Changing a minibinder against a UspA domain-containing protein

The target is a UspA domain-containing protein from a Chloroflexota bacterium, possibly one domain of it, with this sequence: MTNIFRTDKQSTNPKTNKIIVGISGSYLDDGLVEKALEIADDQTEICMLYVIIIPKSKALDIEDEKSFSRAENVLKKLETKFKNKINIYGEIIQSRHAGAAIIEIADINNPSLLLIGANENLNSDFIIGSNASYILKNTTYPTLIYKK

The starting minibinder has this sequence: MYELAVAKDDDNYIYIKLRDDDGDEFYLPLKFPVDDDEELEEFKEEVDKFEDAFKDIFKAILKR

In silico complex, binder last:
């Protein structure tokens, strides 16, 4: 008998499809969630991922109550606005770099799609801004760049 | 779907993308280095040659 059962084939939620949406408190947030809802079906979870940026001058595990409250308020407003849709939830993490954090979370969750806003600032030299460019250069997942 | 295209970043990597009717751009998680405009044009020709296959890949990912 040469068949070896691999435990990683039996992860607990094999049918759950996950979409990760990068949320930043920007004017793009509502449209990003709406686009995820257009793509999602009833087997899809939508993770709204908010990354708090911690400068290198501070410890990565610093808990800044103002930054955390801002992130919570952004995610709660989106959850309230879209709560009668599919399974949607928010998650907050702290990192030095938003694009790298999104890739790291994607590697944990194995999503079918990343949704990222095209413009992280008003003066993007490209149609996609620096975090989206980092994600495209490093992703192993299909990625939608939302430009509305 | 609207338009299959090739995009180049500022580090001279190229990507395959699909632009939909809303203007949003879908990217495959693939990148290819390019040294000059001749290589870029050759890559564009290969993408055009296999246009239907690439569009089918995007449709499968987007479940459309």
């Amino acid at each position: 008998m040469t068949n070896i059962f691999r435990t990683d084939k039996q992860s607990t939620n094999p049918k759950t499809n996950k979409i990760i949406v990068g949320i930043s408190g920007s004017y793009l947030d509502d449209g990003l969630v709406e686009k995820a809802l257009e793509i999602a079906d009833d087997q899809t979870e939508i993770c709204m991922l908010y990354v708090i940026i911690i400068p290198k001058s501070k410890a990565l595990d610093i808990e800044d109550e103002k930054s955390f409250s801002r992130a919570e308020n952004v995610l709660k407003k989106l959850e309230t606005k879209f709560k009668n849709k599919i399974n949607i939830y928010g998650e907050i993490i702290q990192s030095r770099h938003a694009g790298a954090a999104i890739i790291e979370i994607a590697d944990i969750n194995n999503p079918s799609l990343l949704l990222i806003g095209a413009n992280e600032n008003l003066n993007s030299d490209f149609i996609i801004g620096s975090n989206a460019s980092y994600i495209l250069k490093n992703t192993t997942y299909p990625t939608l760049i939302y430009k509305k | 779907m609207y338009e299959l295209a090739v995009a180049k970043d500022d580090d001279n990597y190229i990507y395959i993308k699909l632009r939909d009717d809303d203007g949003d751009e879908f990217y495959l998680p693939l990148k290819f280095p390019v040294d000059d405009d001749e290589e870029l044009e050759e890559f564009k020709e290969e993408v055009d040659k296999f246009e239907d296959a690439f569009k089918d890949i995007f449709k499968a990912i987007l479940k459309r």

All structures and binding effects here come from computation, not from measurement.

What is the predicted effect on affinity of changing the binder's D to S at position 24, Y to F at position 27 and L to F at position 62? Strongly positive, and this becomes the best design so far. The starting binder has no reliable placement on the target, but this one does. On the binder's third strand, S24 touches the target's L144, while F27 rests against the target's I127, L136 and I145 and forms a backbone hydrogen bond with its T143. On the binder's helix, F62 meets the target's L113 and P142. Shedding a charge and a hydroxyl plausibly suits this greasy surface, though no single change can take the credit.

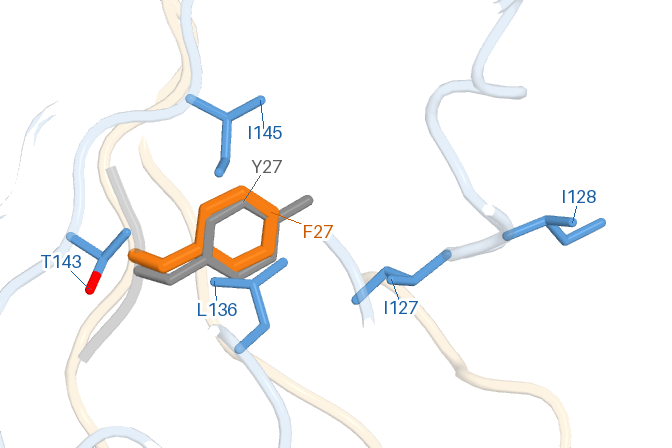
Y to F at position 27, with the old side chain in gray, the new one in orange and the target's I127, I128, L136, T143 and I145 in blue. Here and below, any dashes link polar atoms that lie close in one sampled model; the text follows the consensus of the predictions, so the two can differ.

How would a binder compare if it differed from the best design so far by Y to F at position 15, S to F at position 24 and E to I at position 25? Its predicted affinity is much lower, and it no longer docks convincingly. Before, Y15 on the second strand lies against the target's I127, S24 touches the target's L144, and E25 makes a backbone hydrogen bond to the target's I145 and a salt bridge to its K147. This round cannot separate the effects of the three changes.

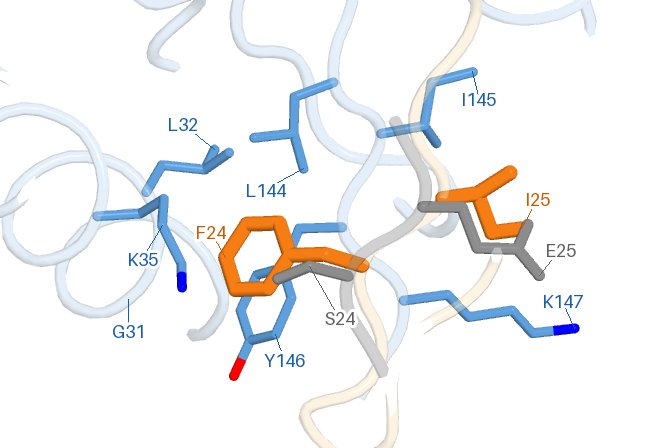
S to F at position 24 and E to I at position 25, with the target's K35, L144, I145, Y146 and K147.

Might Y to K at position 13 be expected to make binding poorer? Yes, much poorer, with no dependable bound structure. Y13, on the binder's second strand, has no lasting contact with the target, so the interface does not explain this. The ring may help support the binder's own sheet.

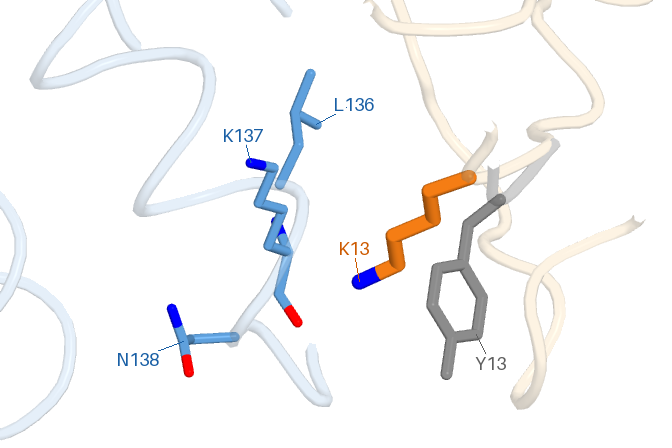
Y to K at position 13, overlaid on the earlier design's pose, with the target's L136, K137 and N138.

Does E to I at position 25 weaken or strengthen the modelled association? It does neither appreciably, and is not kept. I25 holds the backbone bond to the target's I145 but trades the salt bridge with K147 for contact with the target's L122 and N123. The binder's K17, R19 and G23 gain contacts, while its D20 loses a salt bridge to the target's K35. Gains and losses seem to balance.

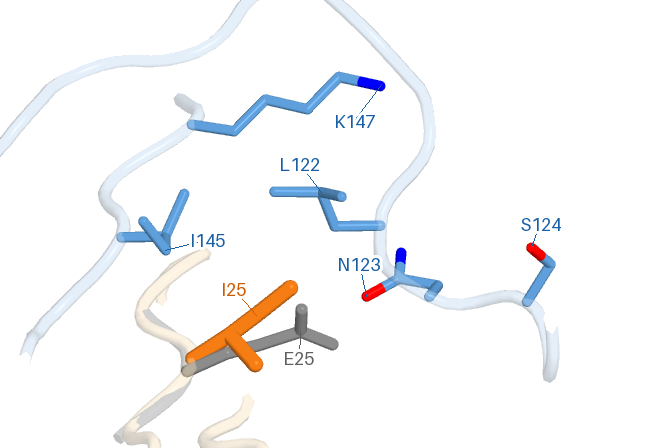
E to I at position 25, with the target's L122, N123, I145 and K147.

Is the computed effect of K to E at position 8 positive, negative or null? Strongly negative, leaving the binder's placement uncertain. K8, on the first strand, makes backbone hydrogen bonds with the target's D125 and I127. Glutamate has the same backbone atoms, so a likelier cause is its negative charge near the target's acidic D125.

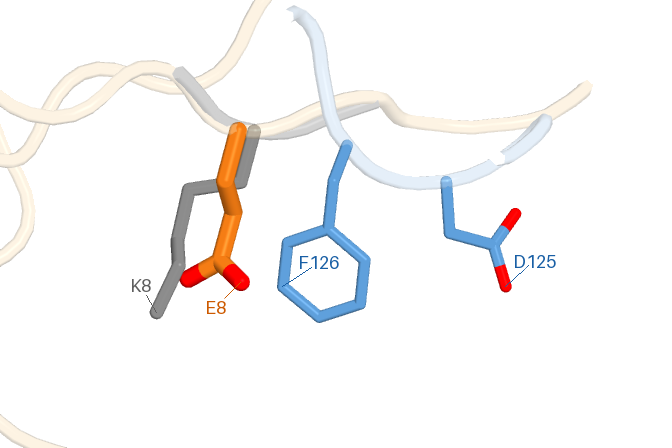
K to E at position 8, overlaid on the earlier design's pose, with the target's D125 and F126.

Imagine the best design so far with only F to M at position 27. How would its affinity compare? It is predicted to be far lower, and no clear binding mode remains. F27 sits among the target's I127, L136 and I145. Methionine is also hydrophobic, but its slim, flexible chain probably fills that space less well than a flat, rigid ring.

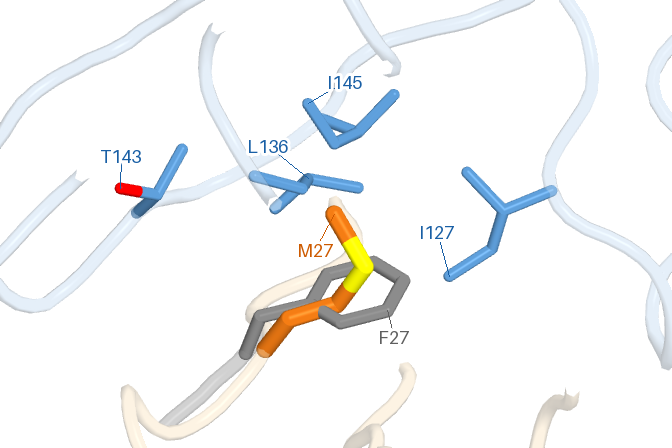
F to M at position 27, overlaid on the earlier design's pose, with the target's I127, L136, T143 and I145.

Should poorer binding be expected from K to Y at position 17, D to H at position 20 and F to L at position 27? Yes, far poorer, with no trustworthy docking. On the second strand, K17 had offered a hydrogen bond to the backbone of the target's S124, and D20 a salt bridge to the target's K35. Losing the ring at position 27 is a suspect, given the methionine result, but the other changes may contribute.

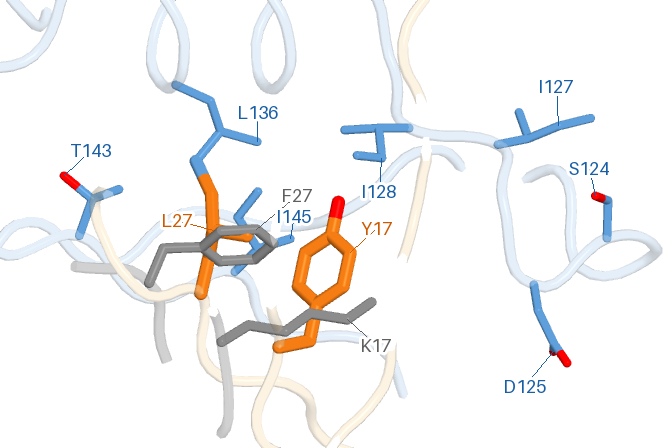
F to L at position 27 and K to Y at position 17, with the target's S124, D125, I127, L136 and I145.

Do D to P at position 10 and K to R at position 17 weaken or strengthen predicted binding? They weaken it greatly, and the complex becomes ill defined. D10, in a binder loop, had formed a salt bridge with the target's K137. Proline removes that charge and constrains the backbone, while arginine may not reproduce K17's bond to the target's S124. Either could be responsible.

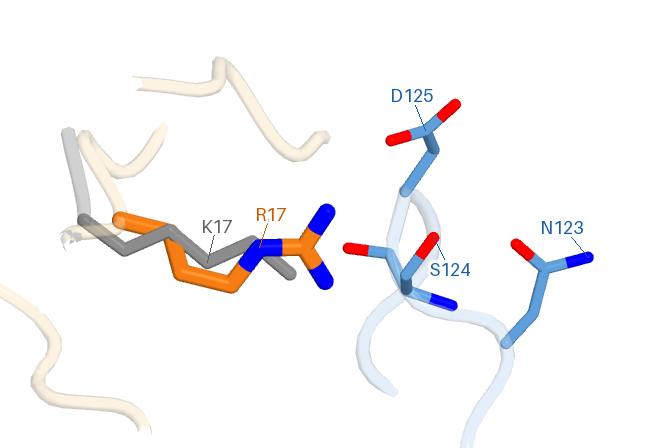
K to R at position 17, overlaid on the earlier design's pose, with the target's N123, S124 and D125.

What does P to F at position 29 do to computed affinity? The effect is strongly negative, and the binder finds no settled position. P29, in the loop after the third strand, nestles against the target's T140, Y141 and P142. Phenylalanine may be too bulky there, and it gives up the backbone restraint that proline provides.

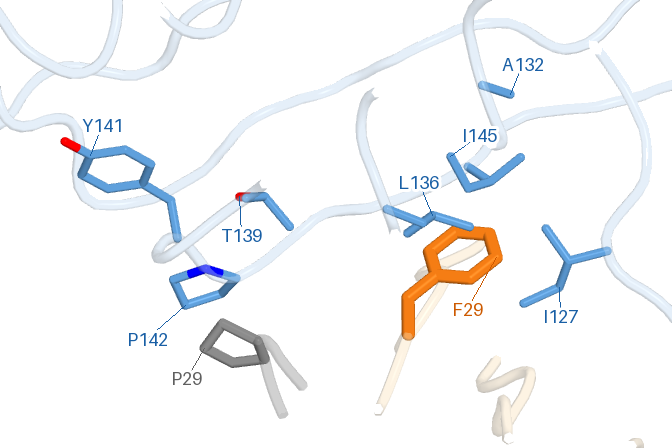
P to F at position 29, overlaid on the earlier design's pose, with the target's L136, T139, Y141 and P142.

Suppose the only difference is E to Y at position 25. How does predicted affinity compare? It is roughly unchanged, and the change is left behind. Y25 keeps the backbone bond to the target's I145, loses the salt bridge to its K147, and both touches and hydrogen bonds to its L122 and N123. With glutamate, isoleucine and tyrosine faring alike, the backbone seems to matter more here than the side chain.

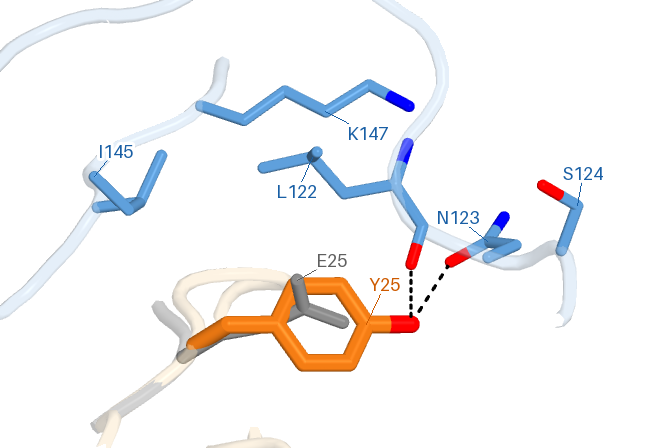
E to Y at position 25, with the target's L122, N123, I145 and K147.

Might A to L at position 7 with F to G at position 27 be expected to bind more poorly? Yes, much more poorly, and without a credible bound arrangement. A7, on the first strand, lies against the target's D125 and I127, where leucine could be cramped. Glycine removes the whole side chain at position 27 and tends to loosen a strand. Neither change is tested alone.

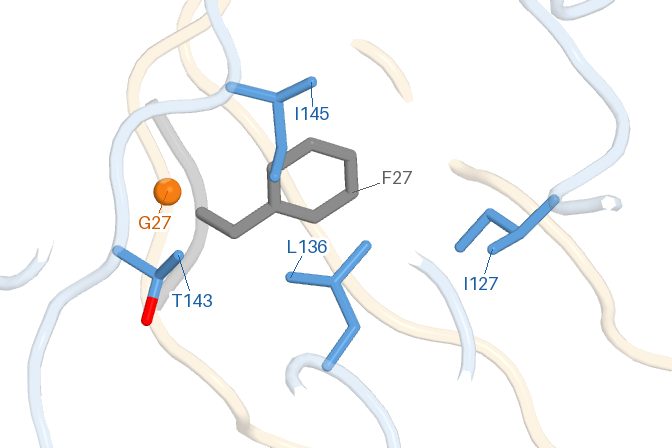
F to G at position 27, overlaid on the earlier design's pose, with the target's I127, L136, T143 and I145.

Is the modelled association weakened or strengthened by D to G at position 9, F to L at position 27 and F to W at position 62? It is greatly weakened, and the docking becomes unreliable. Previously, D9 on the first strand touches the target's K137, and F62 the target's L113 and P142. Blame cannot be assigned, although every variant that replaces F27 has fared badly.

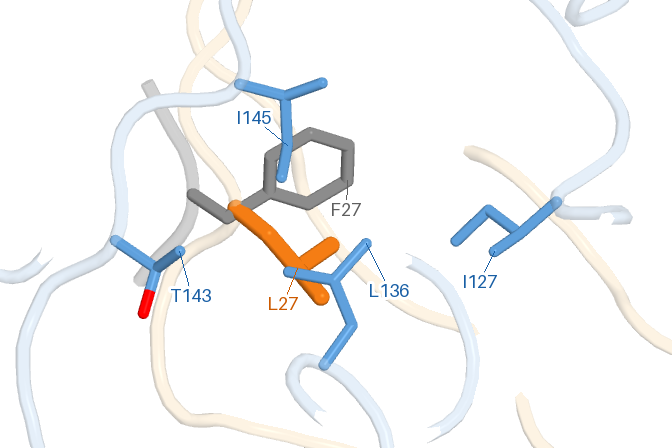
F to L at position 27, overlaid on the earlier design's pose, with the target's I127, L136, T143 and I145.

Is the predicted effect of S to F at position 24 with F to L at position 26 positive, negative or null? Positive, making this the new best design so far. Where S24 touched only the target's L144, F24 also reaches its K35 and Y146. L26 extends from the target's L144 to its P142 and T143. The binder's G23 gains a backbone bond to the target's K147, its F62 moves over to the target's I39, and its D22 loses a salt bridge to the target's K35.

Broader hydrophobic coverage may explain the gain, which belongs to the pair. F24 also appeared in the second round, so its neighbors evidently matter.

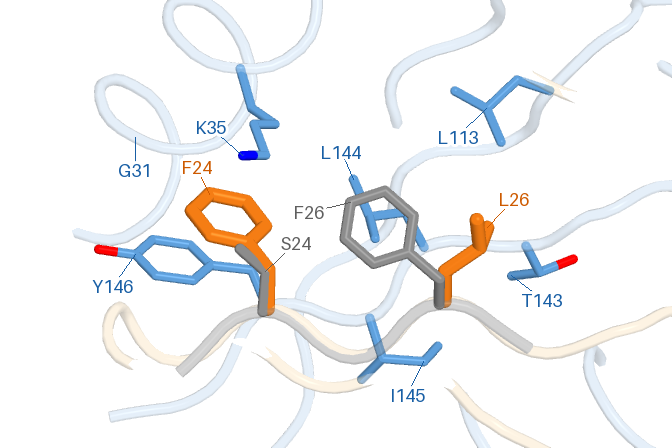
S to F at position 24 and F to L at position 26, with the target's K35, T143, L144 and Y146.

Picture this new design with just D to M at position 20. How would its affinity compare? It is predicted to be higher, and the change is carried forward. D20 had a salt bridge with the target's K35, whereas M20 leans on the target's L144, probably enlarging the greasy patch. The binder's D22 takes over the bridge to K35, though it comes close to the target's like-charged E38, and F24 now also reaches the target's L32.

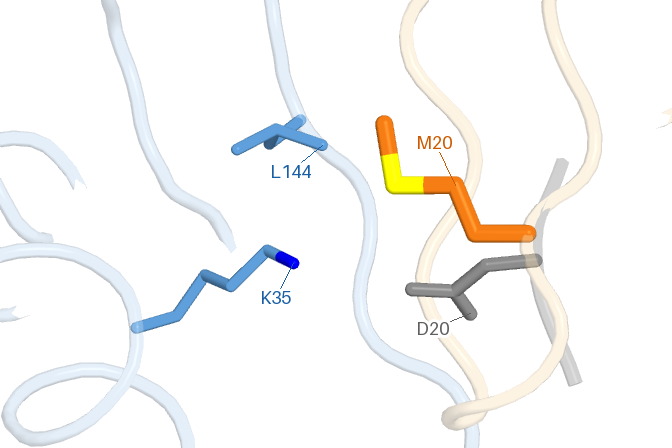
D to M at position 20, with the target's K35 and L144.

Would F to L at position 62 be expected to bind more poorly? No, it should bind better, and it becomes the best design so far. Both side chains touch the target's I39 from the binder's helix, so the contacts do not reveal why. This restores the starting residue, which may fit more easily in the rearranged interface.

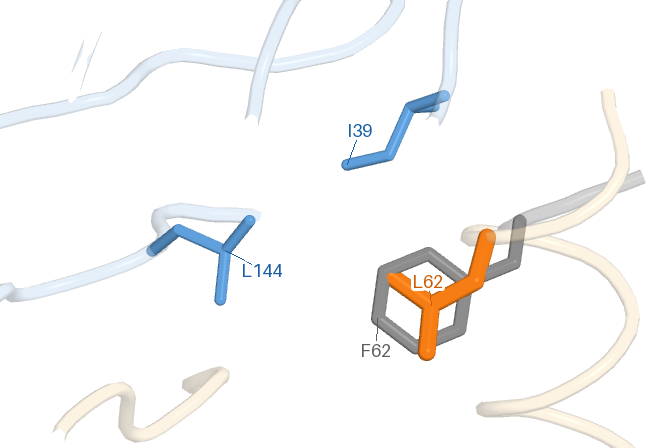
F to L at position 62, with the target's I39 and L144.

Does D to N at position 11 weaken or strengthen computed binding? Neither to any clear degree, so D11 stays. This loop residue forms a salt bridge with the target's K137, which N11 only grazes. The neighboring D10 can also pair with that lysine, perhaps making this bridge dispensable.

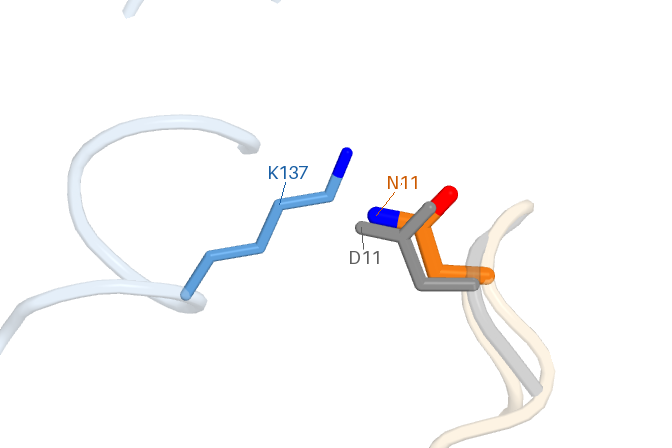
D to N at position 11, with the target's K137.

What effect is F to H at position 24 predicted to have on affinity? A negative one, so F24 stays. H24 still meets the target's K35, L144 and Y146 and adds a hydrogen bond to the backbone of its K147, but loses its L32. Farther off, the binder's K8 loses its backbone bonds to the target's D125 and I127, despite new contacts nearby. The smaller, more polar ring probably suits this hydrophobic patch less well.

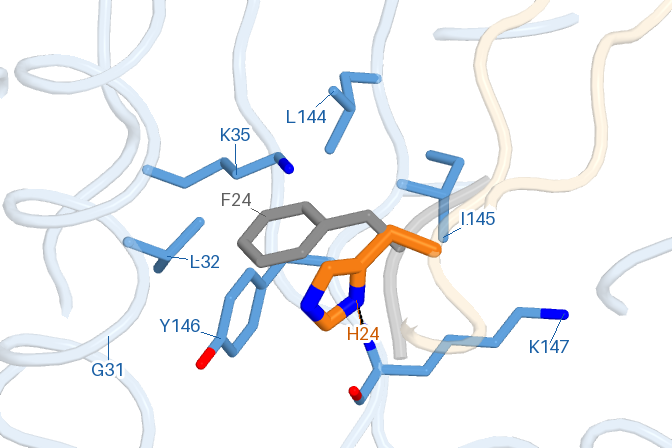
F to H at position 24, with the target's L32, K35, L144, Y146 and K147.

Consider Y to K at position 13 again, now on the current best design so far. How would affinity compare? It is predicted to be far lower. Neither residue holds a contact with the target, yet the binder's A7 leaves the target's I127 and K8 loses its backbone bonds. The binder's K63 gains a salt bridge to the target's D41, while its R64 nears the like-charged K35 of the target. An indirect effect through the binder's sheet would fit both rounds with this change.

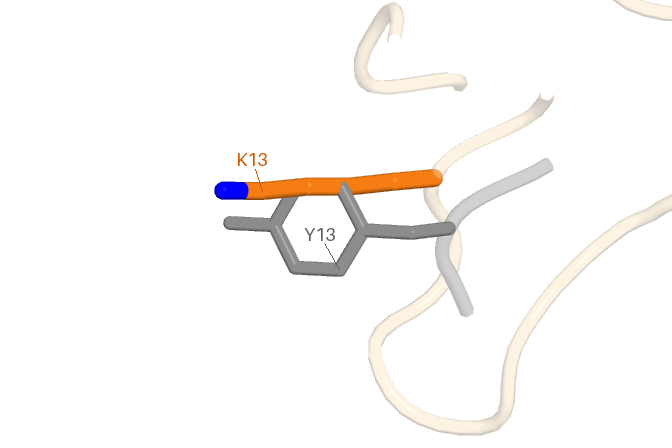
Y to K at position 13, with no target residue close enough to be drawn.

Might L to Q at position 26 be expected to bind more poorly? Yes, far more poorly. L26 covers the target's P142, T143 and L144, but Q26 retains only L144. The binder shifts, and its first strand slips along the target, with K8 bonding to the target's F126 and releasing its D125. A polar amide seems ill suited to a spot that has accepted leucine and phenylalanine.

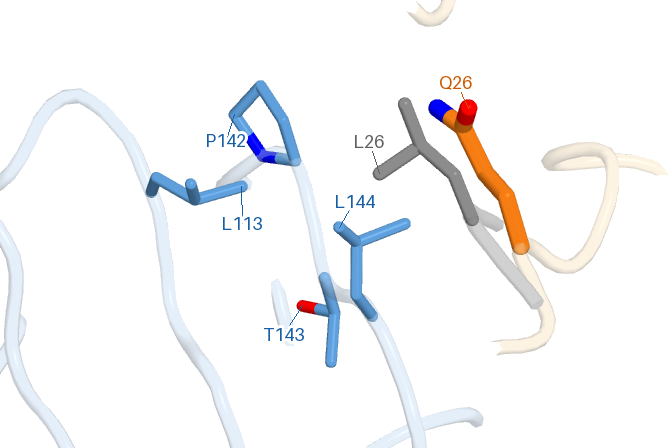
L to Q at position 26, with the target's L113, P142, T143 and L144.

The best design overall is the one from the fifteenth round, with a well-defined modelled interface and far better predicted binding than the start. It carries D to M at position 20, D to F at position 24, F to L at position 26 and Y to F at position 27.

Its sequence is: MYELAVAKDDDNYIYIKLRMDDGFELFLPLKFPVDDDEELEEFKEEVDKFEDAFKDIFKAILKR

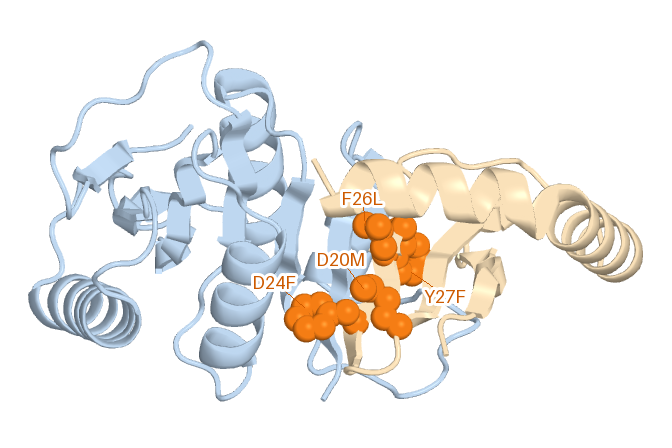
The whole final complex, with the target in pale blue, the binder in pale orange and side chains that differ from the start as orange spheres.

What does this target want from a binder? The predictions favor backbone pairing at two places: binder positions 23, 25 and 27 along the target's strand from T143 to K147, and positions 8 and 10 along the target's loop from D125 to I127. They favor phenylalanine at position 27 against the target's I127, L136 and I145, and a hydrophobic group of M20, F24 and L26 around the target's L144. At the edges, they favor a compact proline at position 29 and leucine over phenylalanine at position 62.

The side chain at position 25 and the charge at position 11 appear negotiable. The predictions argue against replacing F27 with a non-aromatic residue, putting histidine at position 24 or glutamine at position 26, placing an acid at position 8, or swapping Y13 for lysine, even though Y13 has no lasting contact with the target.